# Shaping an antibody to the aromatic face of CspA

The cold shock-like protein CspA from Legionellaceae presents a sheet of strands with exposed aromatic rings, bordered by loops carrying charged side chains. Our binder, an antibody Fv, covers this surface. Every structure and outcome here comes from computational prediction, and no binding has been measured.

Target sequence: MQTGTVIRFNKIKGYGFISENSTGKEIFVHFSNVQSEGYKELKEGQRVNYVLKQGERGEFATQVSIIL

Starting binder: VH: QVQLQESGPGLVKPSETLSLTCTVSGGSISNRYVDWGWIRQPPGKGLEWIGSILGIGMIVYNPSLKSRVTISVDTSKNQFSLKMNSMTAADTAVYYCARDEEYIIRKGGGKSYQYDNYWGQGTLVTVSS VL: QSALTQPPSVSGAPGQRVAISCTGSSANISDDNPPHWYQQLPRTAPKLLIYGGSKRASGVPDRFSGSQSGTSASLVITGLQPEDEADYFCQSIDSITRVEVFGTGTKVTVL

Predicted complex (target, then binder):
Amino acid sequence: MQTGTVIRFNKIKGYGFISENSTGKEIFVHFSNVQSEGYKELKEGQRVNYVLKQGERGEFATQVSIIL
Amino acid sequence: QVQLQESGPGLVKPSETLSLTCTVSGGSISNRYVDWGWIRQPPGKGLEWIGSILGIGMIVYNPSLKSRVTISVDTSKNQFSLKMNSMTAADTAVYYCARDEEYIIRKGGGKSYQYDNYWGQGTLVTVSS
Amino acid sequence: QSALTQPPSVSGAPGQRVAISCTGSSANISDDNPPHWYQQLPRTAPKLLIYGGSKRASGVPDRFSGSQSGTSASLVITGLQPEDEADYFCQSIDSITRVEVFGTGTKVTVL
């Protein structure tokens, strides 16, 4: 479980990037990996928990939840 | 400077599989901020989105075509491809590949967003016996 | 299947103003989901004119402008010139399904 801050999210296309708190690395996030009830989107500046996974083209976030 | 070029057969027989390739020059297909898409346009008609590759390599499809469409990427050749099964006369169209990029421009501590979009020249695919 | 609705054609004399509407559902067009606009010259690929409802793409003259209100958007061409004779399409992404949708297209004729 890792923490980060959303640095951008295109709410229409449903994807964006998280800045990992410990490293500053940009981590891809797709809306299908966002754990929320209702419309799945993120906003710039939101703090999130996530599980990092390695994909063929780089790291991406899974099990993304907003820290309230 | 980024250029896209479609290639493939111009004629496909009914029930056969269309196979098209988009070759990208002047930029990497593995750019995680860039989406790559396939769009088609029947002669004299409007545009229909087929599917896209998102920057991380995730592929999304138009639900109306998903059952017979496969999009793939060959990073070693800087290309992405379209396969469409079970072609019919209704699939006769100009097929385009396209590139979408959203930029963040940072000036004086502020941010702004810019959007660029590029298309290939298109290739006519005719479905006929 | 769902498309953005545009008039099939509009016309104007050189120097005049024409407007092209683009109408969709609230999922297709809203204040938070404004459309893009493309120009397609005969036998060429579409070219981006307006993005995000009102921003001009690089190299696009300021006689092209876009606006949006509710579920409707408009592309306006002022000072109409002969080279503006083309097809014009709006495009958005359905905010529920995330399917890309194009408008039905509008032929602009310069008289």
């Amino acid at each position: 479980m890792q923490t980060g801050t959303v640095i951008r999210f295109n709410k229409i296309k449903g994807y964006g990037f998280i800045s990992e708190n410990s490293t500053g690395k940009e981590i891809f996030v797709h809306f299908s990996n966002v754990q929320s009830e209702g419309y799945k989107e993120l906003k710039e500046g939101q703090r999130v928990n996530y599980v990092l996974k390695q994909g063929e083209r780089g790291e991406f976030a899974t099990q993304v939840s907003i820290i309230l | 400077q980024v250029q896209l070029q479609e290639s493939g057969p111009g004629l496909v027989k009914p029930s056969e599989t269309l196979s098209l390739t988009c070759t990208v020059s002047g930029g990497s297909i593995s750019n995680r901020y860039v989406d790559w898409g396939w769009i088609r346009q029947p002669p004299g008609k409007g545009l229909e989105w087929i599917g896209s590759i998102l920057g991380i390599g995730m592929i999304v499809y138009n639900p109306s075509l998903k059952s017979r469409v496969t999009i793939s990427v060959d990073t070693s050749k800087n290309q992405f491809s379209l396969k469409m099964n079970s072609m019919t006369a209704a699939d006769t169209a100009v097929y385009y590949c396209a590139r979408d990029e959203e930029y963040i421009i940072r000036k004086g501590g502020g941010k702004s967003y810019q959007y660029d979009n590029y298309w290939g020249q298109g290739t006519l695919v005719t479905v006929s016996s | 299947q769902s498309a953005l609705t545009q008039p099939p054609s509009v016309s104007g004399a050189p120097g005049q103003r024409v407007a092209i509407s683009c109408t969709g559902s609230s999922a297709n067009i809203s204040d938070d989901n404004p459309p893009h606009w493309y120009q397609q010259l005969p036998r060429t690929a579409p070219k981006l004119l307006i993005y995000g409802g009102s921003k001009r793409a690089s190299g696009v003259p300021d006689r092209f402008s876009g606006s949006q209100s509710g579920t409707s958007a408009s592309l306006v061409i002022t000072g109409l010139q002969p080279e503006d004779e083309a097809d014009y399409f709006c495009q958005s992404i359905d905010s529920i399904t995330r399917v890309e949708v194009f408008g039905t297209g509008t032929k602009v004729t310069v008289l």

Residues are numbered sequentially along each chain, without an antibody numbering scheme. Each candidate is built on the best design so far, the template, and compared with it.

## The heavy-chain loops and the sheet

What happens to binding with heavy-chain G57E? Prediction: it probably improves. Glycine in this CDR-H2 position only grazes target R57. Glutamate hydrogen-bonds to R57 through the backbone and rests against target F28, a contact that may reward having a side chain here. Its neighbors adjust too: heavy-chain M58 takes over from I56 on F28. G57E enters the template.

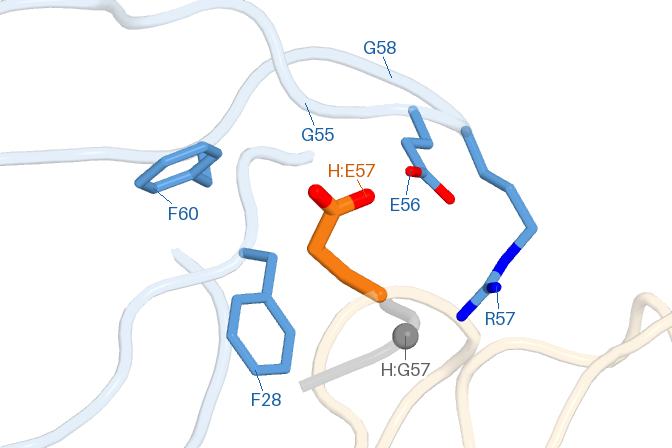
Heavy-chain G57E near target F28 and R57, with the old side chain gray, the new orange and target residues blue. Here and below, any dashes link polar atoms that lie close in one sampled model; a bond that most other predictions lack is treated as absent in the text.

Could heavy-chain I56F+I59G strengthen binding? Prediction: yes, it likely does. Phenylalanine keeps the backbone hydrogen bond to target R57 and adds packing, plausibly because a flat ring suits arginine's flat tip. Glycine gives up only a faint touch on R57. Both mutations carry forward, though their shares of the gain are unknown.

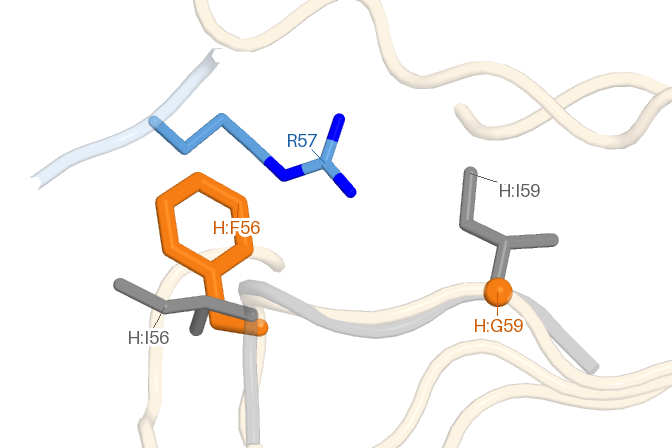
Heavy-chain I56F+I59G beside target R57.

Is heavy-chain E101Q+K111D bad news for binding? Prediction: yes, it is. Neither CDR-H3 position holds a steady target contact before or after, leaving the cause unclear. K111 does pair with target E44 in the starting design, so an acid there may be unwelcome.

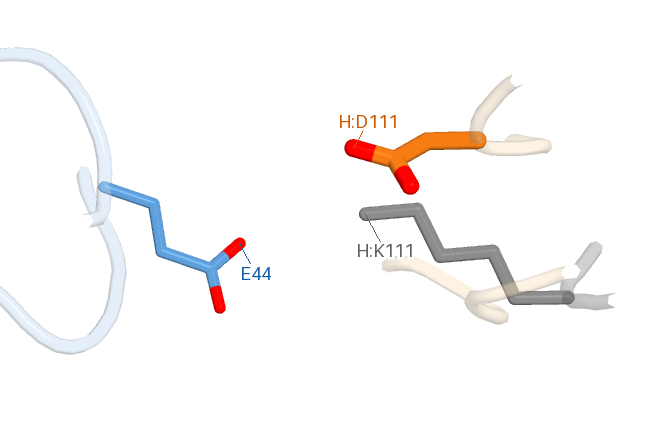
Heavy-chain K111D and target E44, with the old binder laid onto the new pose.

Is heavy-chain M58Y likely to harm binding? Prediction: yes, likely harmful. Both side chains lie against target F28 and H30, so the contacts offer no explanation. Flexible methionine may fit these rings better than rigid tyrosine.

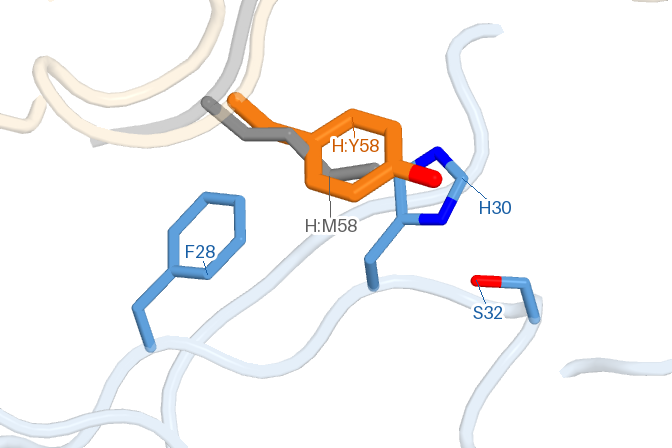
Heavy-chain M58Y with target F28, H30 and S32.

## The basic edge and CDR-H1

Would heavy-chain E102D + light-chain D32E make the binder better? Prediction: probably not; it looks about the same. Position 102 trades hydrogen bonds with target R8 and N10 for a salt bridge to K13. Light-chain 32 loses its salt bridge to target K11 and just brushes I12. Gains and losses may cancel, and the template stays.

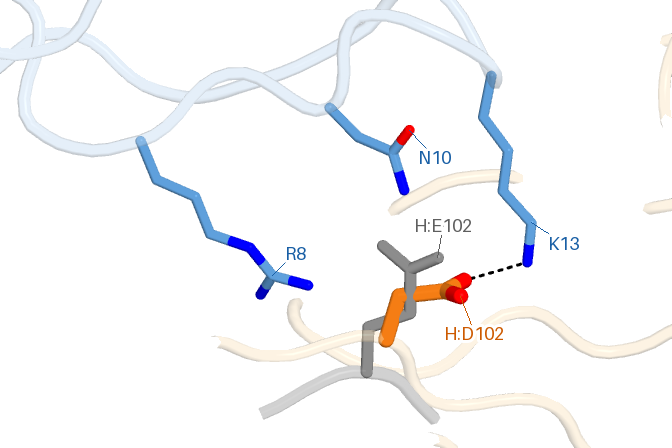
Heavy-chain E102D among target R8, N10 and K13.

Does heavy-chain V34A hurt or help? Prediction: neither. Valine and alanine both lack steady target contacts at this CDR-H1 position, which fits the level result. V34 stays.

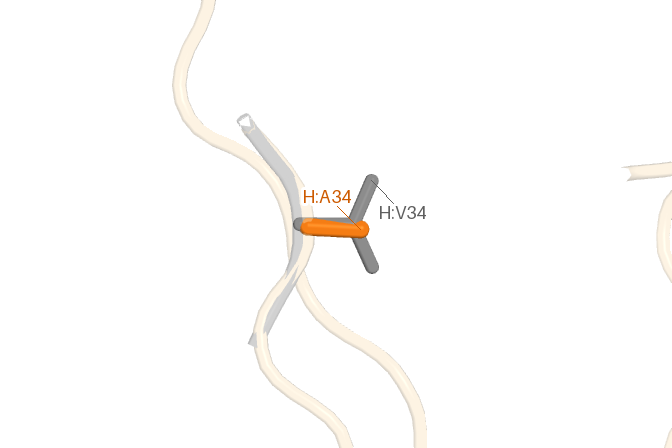
Heavy-chain V34A, with no target residue close enough to draw.

How does binding respond to heavy-chain Y33F? Prediction: it probably deteriorates. Tyrosine sits against target R8 and F17 while hydrogen-bonding to E26. Phenylalanine keeps only R8, suggesting that the hydroxyl both bonds to E26 and positions the ring.

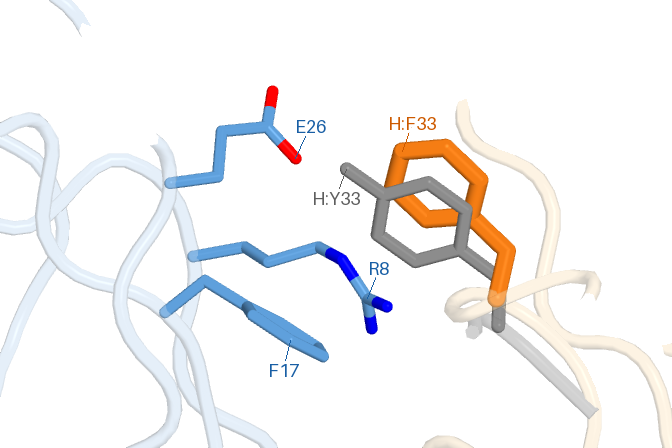
Heavy-chain Y33F with target R8, F17 and E26.

Could heavy-chain Y33K+E57D boost binding? Prediction: no, it likely reduces it. Lysine loses all of tyrosine's contacts, while aspartate retains glutamate's with target F28 and R57. Backbone hydrogen bonds from heavy-chain F56 and E102 also disappear. The missing ring is the likelier cause, but the pairing leaves that open.

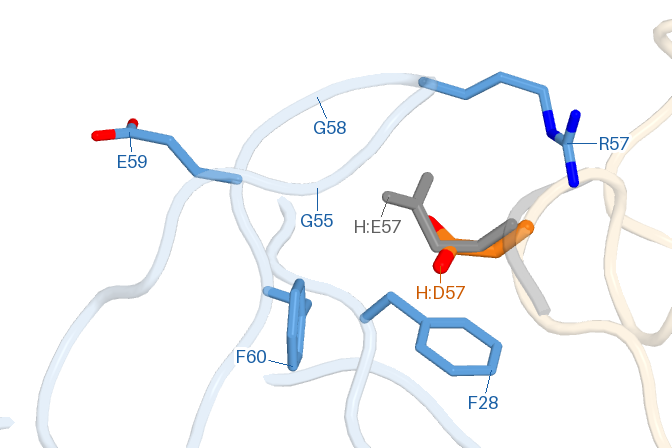
Heavy-chain E57D near target F28, R57 and F60.

## CDR-H2 along the aromatic strip

Does heavy-chain L54E spell trouble for binding? Prediction: yes, serious trouble. Both leucine and glutamate contact target Y15, but glutamate gains no salt bridge, even with target K13 nearby. Pressing an unpaired charge against a ring probably costs much of its favorable contact with water.

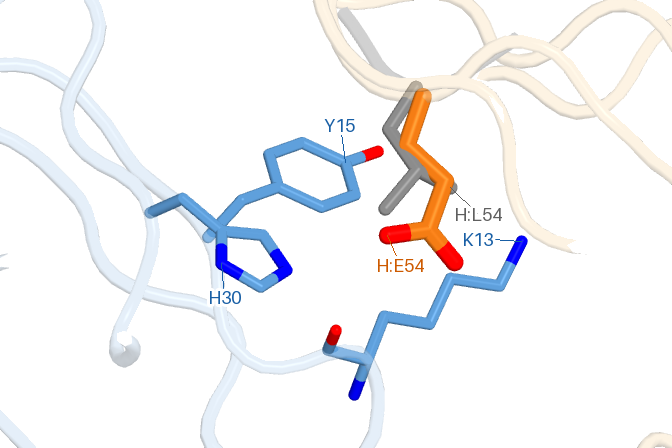
Heavy-chain L54E with target K13, Y15 and H30.

Is heavy-chain F56I + light-chain N28L likely to be harmful? Prediction: yes, binding likely weakens. Isoleucine only skims target R57, losing the ring's packing and the backbone hydrogen bond. Light-chain 28 has no steady contact either way, so suspicion falls mainly on F56I.

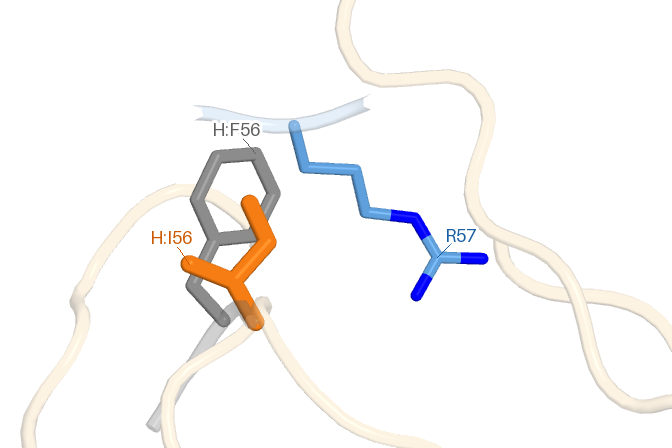
Heavy-chain F56I beside target R57.

Would heavy-chain L54Y+M58A improve the binder? Prediction: probably not; it looks far worse. Tyrosine keeps target Y15 and also reaches K13, but alanine is too short for F28 and H30. Lost packing at 58, crowding at 54, or both could be responsible.

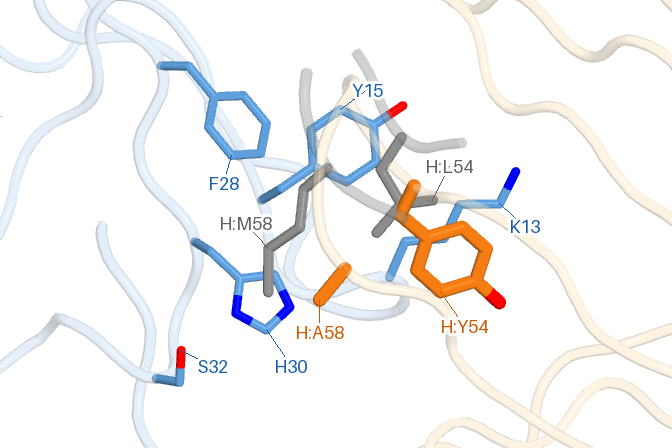
Heavy-chain L54Y+M58A with target K13, Y15, F28 and H30.

## The third CDR loops and their neighbors

Does heavy-chain Q114R + light-chain I93T hurt or help? Prediction: it helps. Threonine in CDR-L3 keeps isoleucine's contact with target I12 but lets go of K13. Heavy-chain 114 makes no steady contact in either form. Nothing here clearly explains the gain, though a polar residue may sit more comfortably near K13. Both mutations join the template.

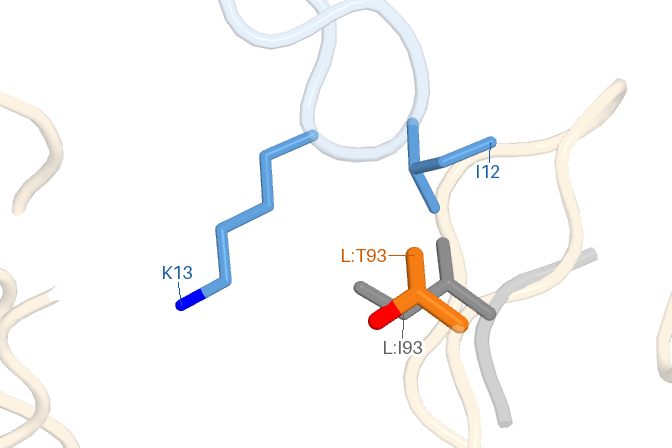
Light-chain I93T with target I12 and K13.

What happens with heavy-chain Y103M + light-chain D94Q? Prediction: binding probably stays level. Methionine grazes target R8 as tyrosine does, and glutamine drops a marginal contact with I12. Light-chain R98 reshuffles its contacts and light-chain S95 loses a hydrogen bond to target Y39, with no evident net effect. Neither mutation is kept.

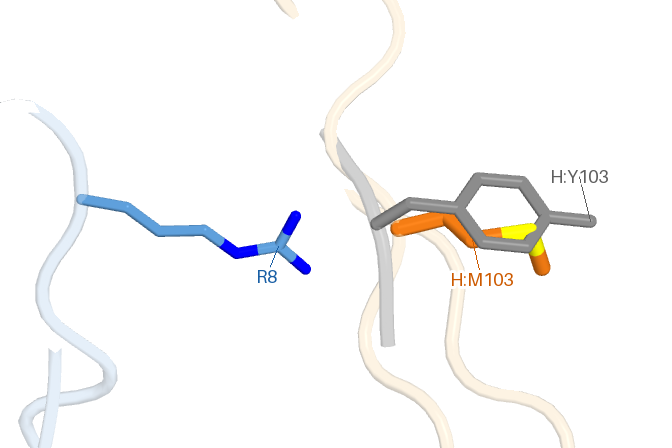
Heavy-chain Y103M beside target R8.

Could heavy-chain E102L enhance binding? Prediction: no, it likely reduces it. Leucine preserves the backbone hydrogen bond to target R8 but loses the bond to N10. Heavy-chain I104 gains packing on R8 and light-chain E100 a salt bridge to target K13, apparently without compensating. Since aspartate is tolerated in an earlier pair, this basic patch may prefer an acid.

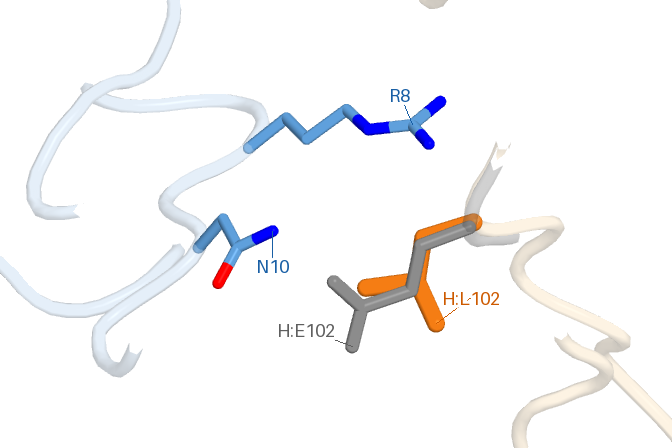
Heavy-chain E102L with target R8 and N10.

Is heavy-chain F56I+M58Y bad news? Prediction: yes, very bad. Tyrosine keeps target F28 and H30 and adds hydrogen bonds to H30 and S32, while isoleucine still contacts R57. However, heavy-chain positions 56 and 57 lose their backbone bonds to target R57, and E102 loses its bond to R8. The new bonds may come at the price of a poorly seated loop.

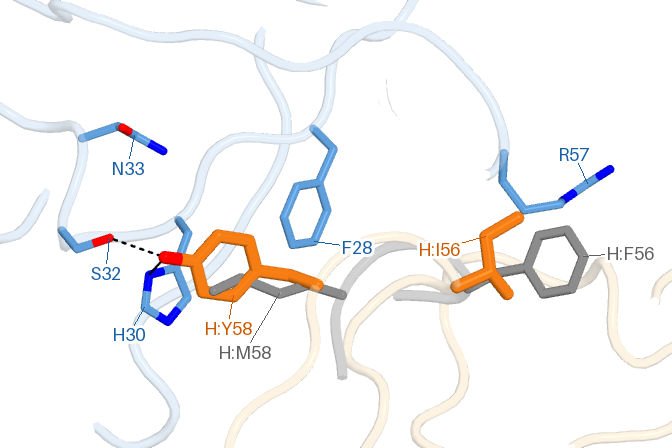
Heavy-chain F56I+M58Y with target F28, H30, S32 and R57.

Is heavy-chain Y103I likely to damage binding? Prediction: no, it is likely beneficial. Tyrosine's faint contact with target R8 vanishes, heavy-chain I104 settles against R8, and light-chain E100 pairs with target K13. Those two gains also accompany E102L, so they cannot be the whole story; isoleucine may subtly reshape CDR-H3. Y103I enters the template.

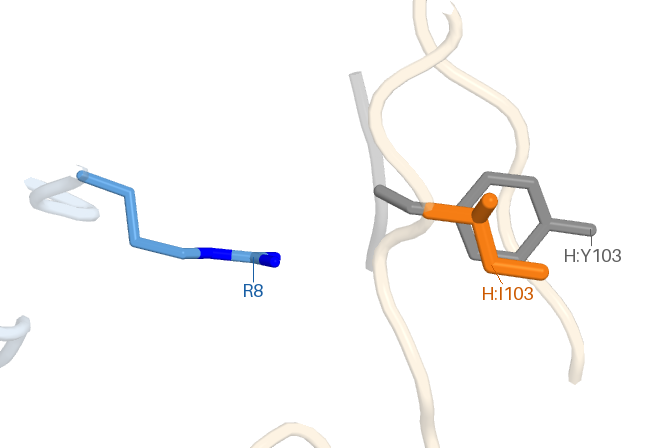
Heavy-chain Y103I beside target R8.

## The two flanks of the site

Would heavy-chain Y33Q make a better binder? Prediction: probably not; it looks worse. Glutamine barely reaches target R8 and loses F17 and E26, while light-chain E100 loses its salt bridge. Together with Y33F, this suggests the site needs both a ring and a hydroxyl.

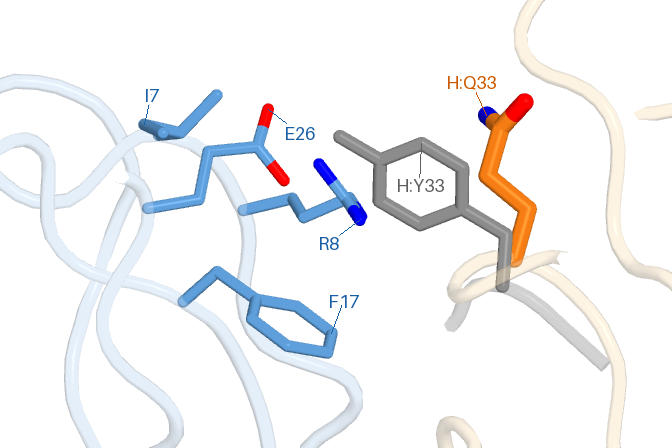
Heavy-chain Y33Q with target R8, F17 and E26.

Does light-chain R98V+E100Q hurt or help? Prediction: it hurts badly. Arginine lies against target F31 and Y39 and hydrogen-bonds to Y39 and the I12 backbone. Valine contacts K13 and F31 but cannot make those bonds. Glutamine gives up the K13 salt bridge, and light-chain S95 loses its bond to Y39. CDR-L3 seems to lose its polar anchors, though the two mutations cannot be separated.

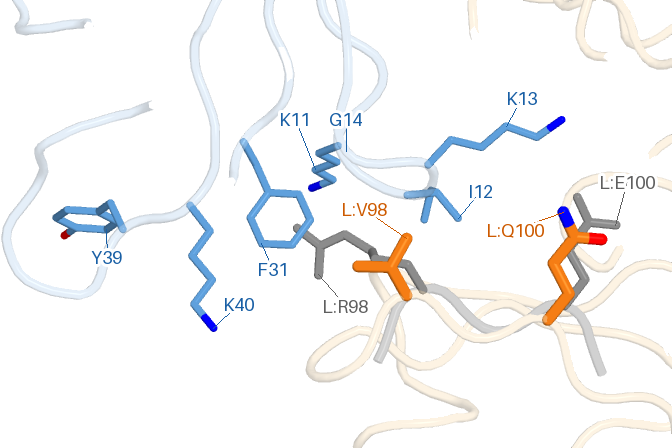
Light-chain R98V+E100Q with target I12, K13, F31 and Y39.

## What CspA asks of a binder

The best design carries heavy-chain I56F+G57E+I59G+Y103I+Q114R and light-chain I93T. It is predicted to be far better than the start, with a confidently modelled interface.

Final binder: VH: QVQLQESGPGLVKPSETLSLTCTVSGGSISNRYVDWGWIRQPPGKGLEWIGSILGFEMGVYNPSLKSRVTISVDTSKNQFSLKMNSMTAADTAVYYCARDEEIIIRKGGGKSYRYDNYWGQGTLVTVSS VL: QSALTQPPSVSGAPGQRVAISCTGSSANISDDNPPHWYQQLPRTAPKLLIYGGSKRASGVPDRFSGSQSGTSASLVITGLQPEDEADYFCQSTDSITRVEVFGTGTKVTVL

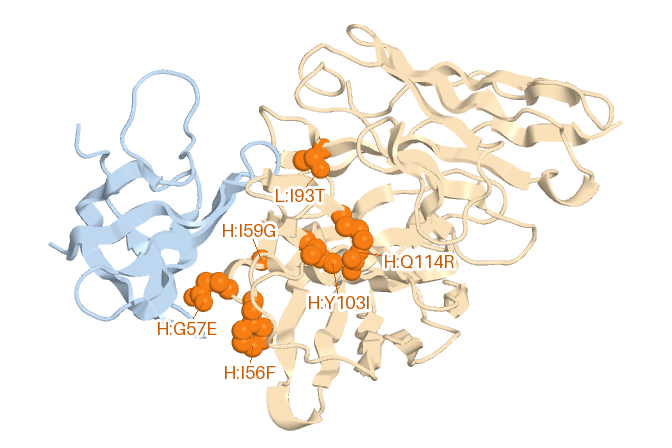
The final complex, with the target pale blue, the binder pale orange and side chains that differ from the start as orange spheres.

Across the aromatic face, the predictions favor closely fitted packing from the heavy chain: tyrosine at 33 for target R8, F17 and E26, leucine at 54 for Y15, and methionine at 58 for F28 and H30. Beside these, they favor glutamate at 57 against target F28 and probably a ring at 56 against R57.

Around the edge, they favor acids facing the target's basic residues, with heavy-chain E102 near R8, and heavy-chain D35 and light-chain E100 on K13. Light-chain R98 appears to anchor the target's F31 and Y39 corner, while heavy-chain R106 and K111 meet target E44. Isoleucine is preferred to tyrosine at heavy-chain 103, despite making no steady contact.

The predictions discourage an acid at heavy-chain 54, tyrosine at 58, leucine at 102, and any tested replacement of Y33. They also warn against removing light-chain R98 and E100 together, and against assuming that a new hydrogen bond means a better fit.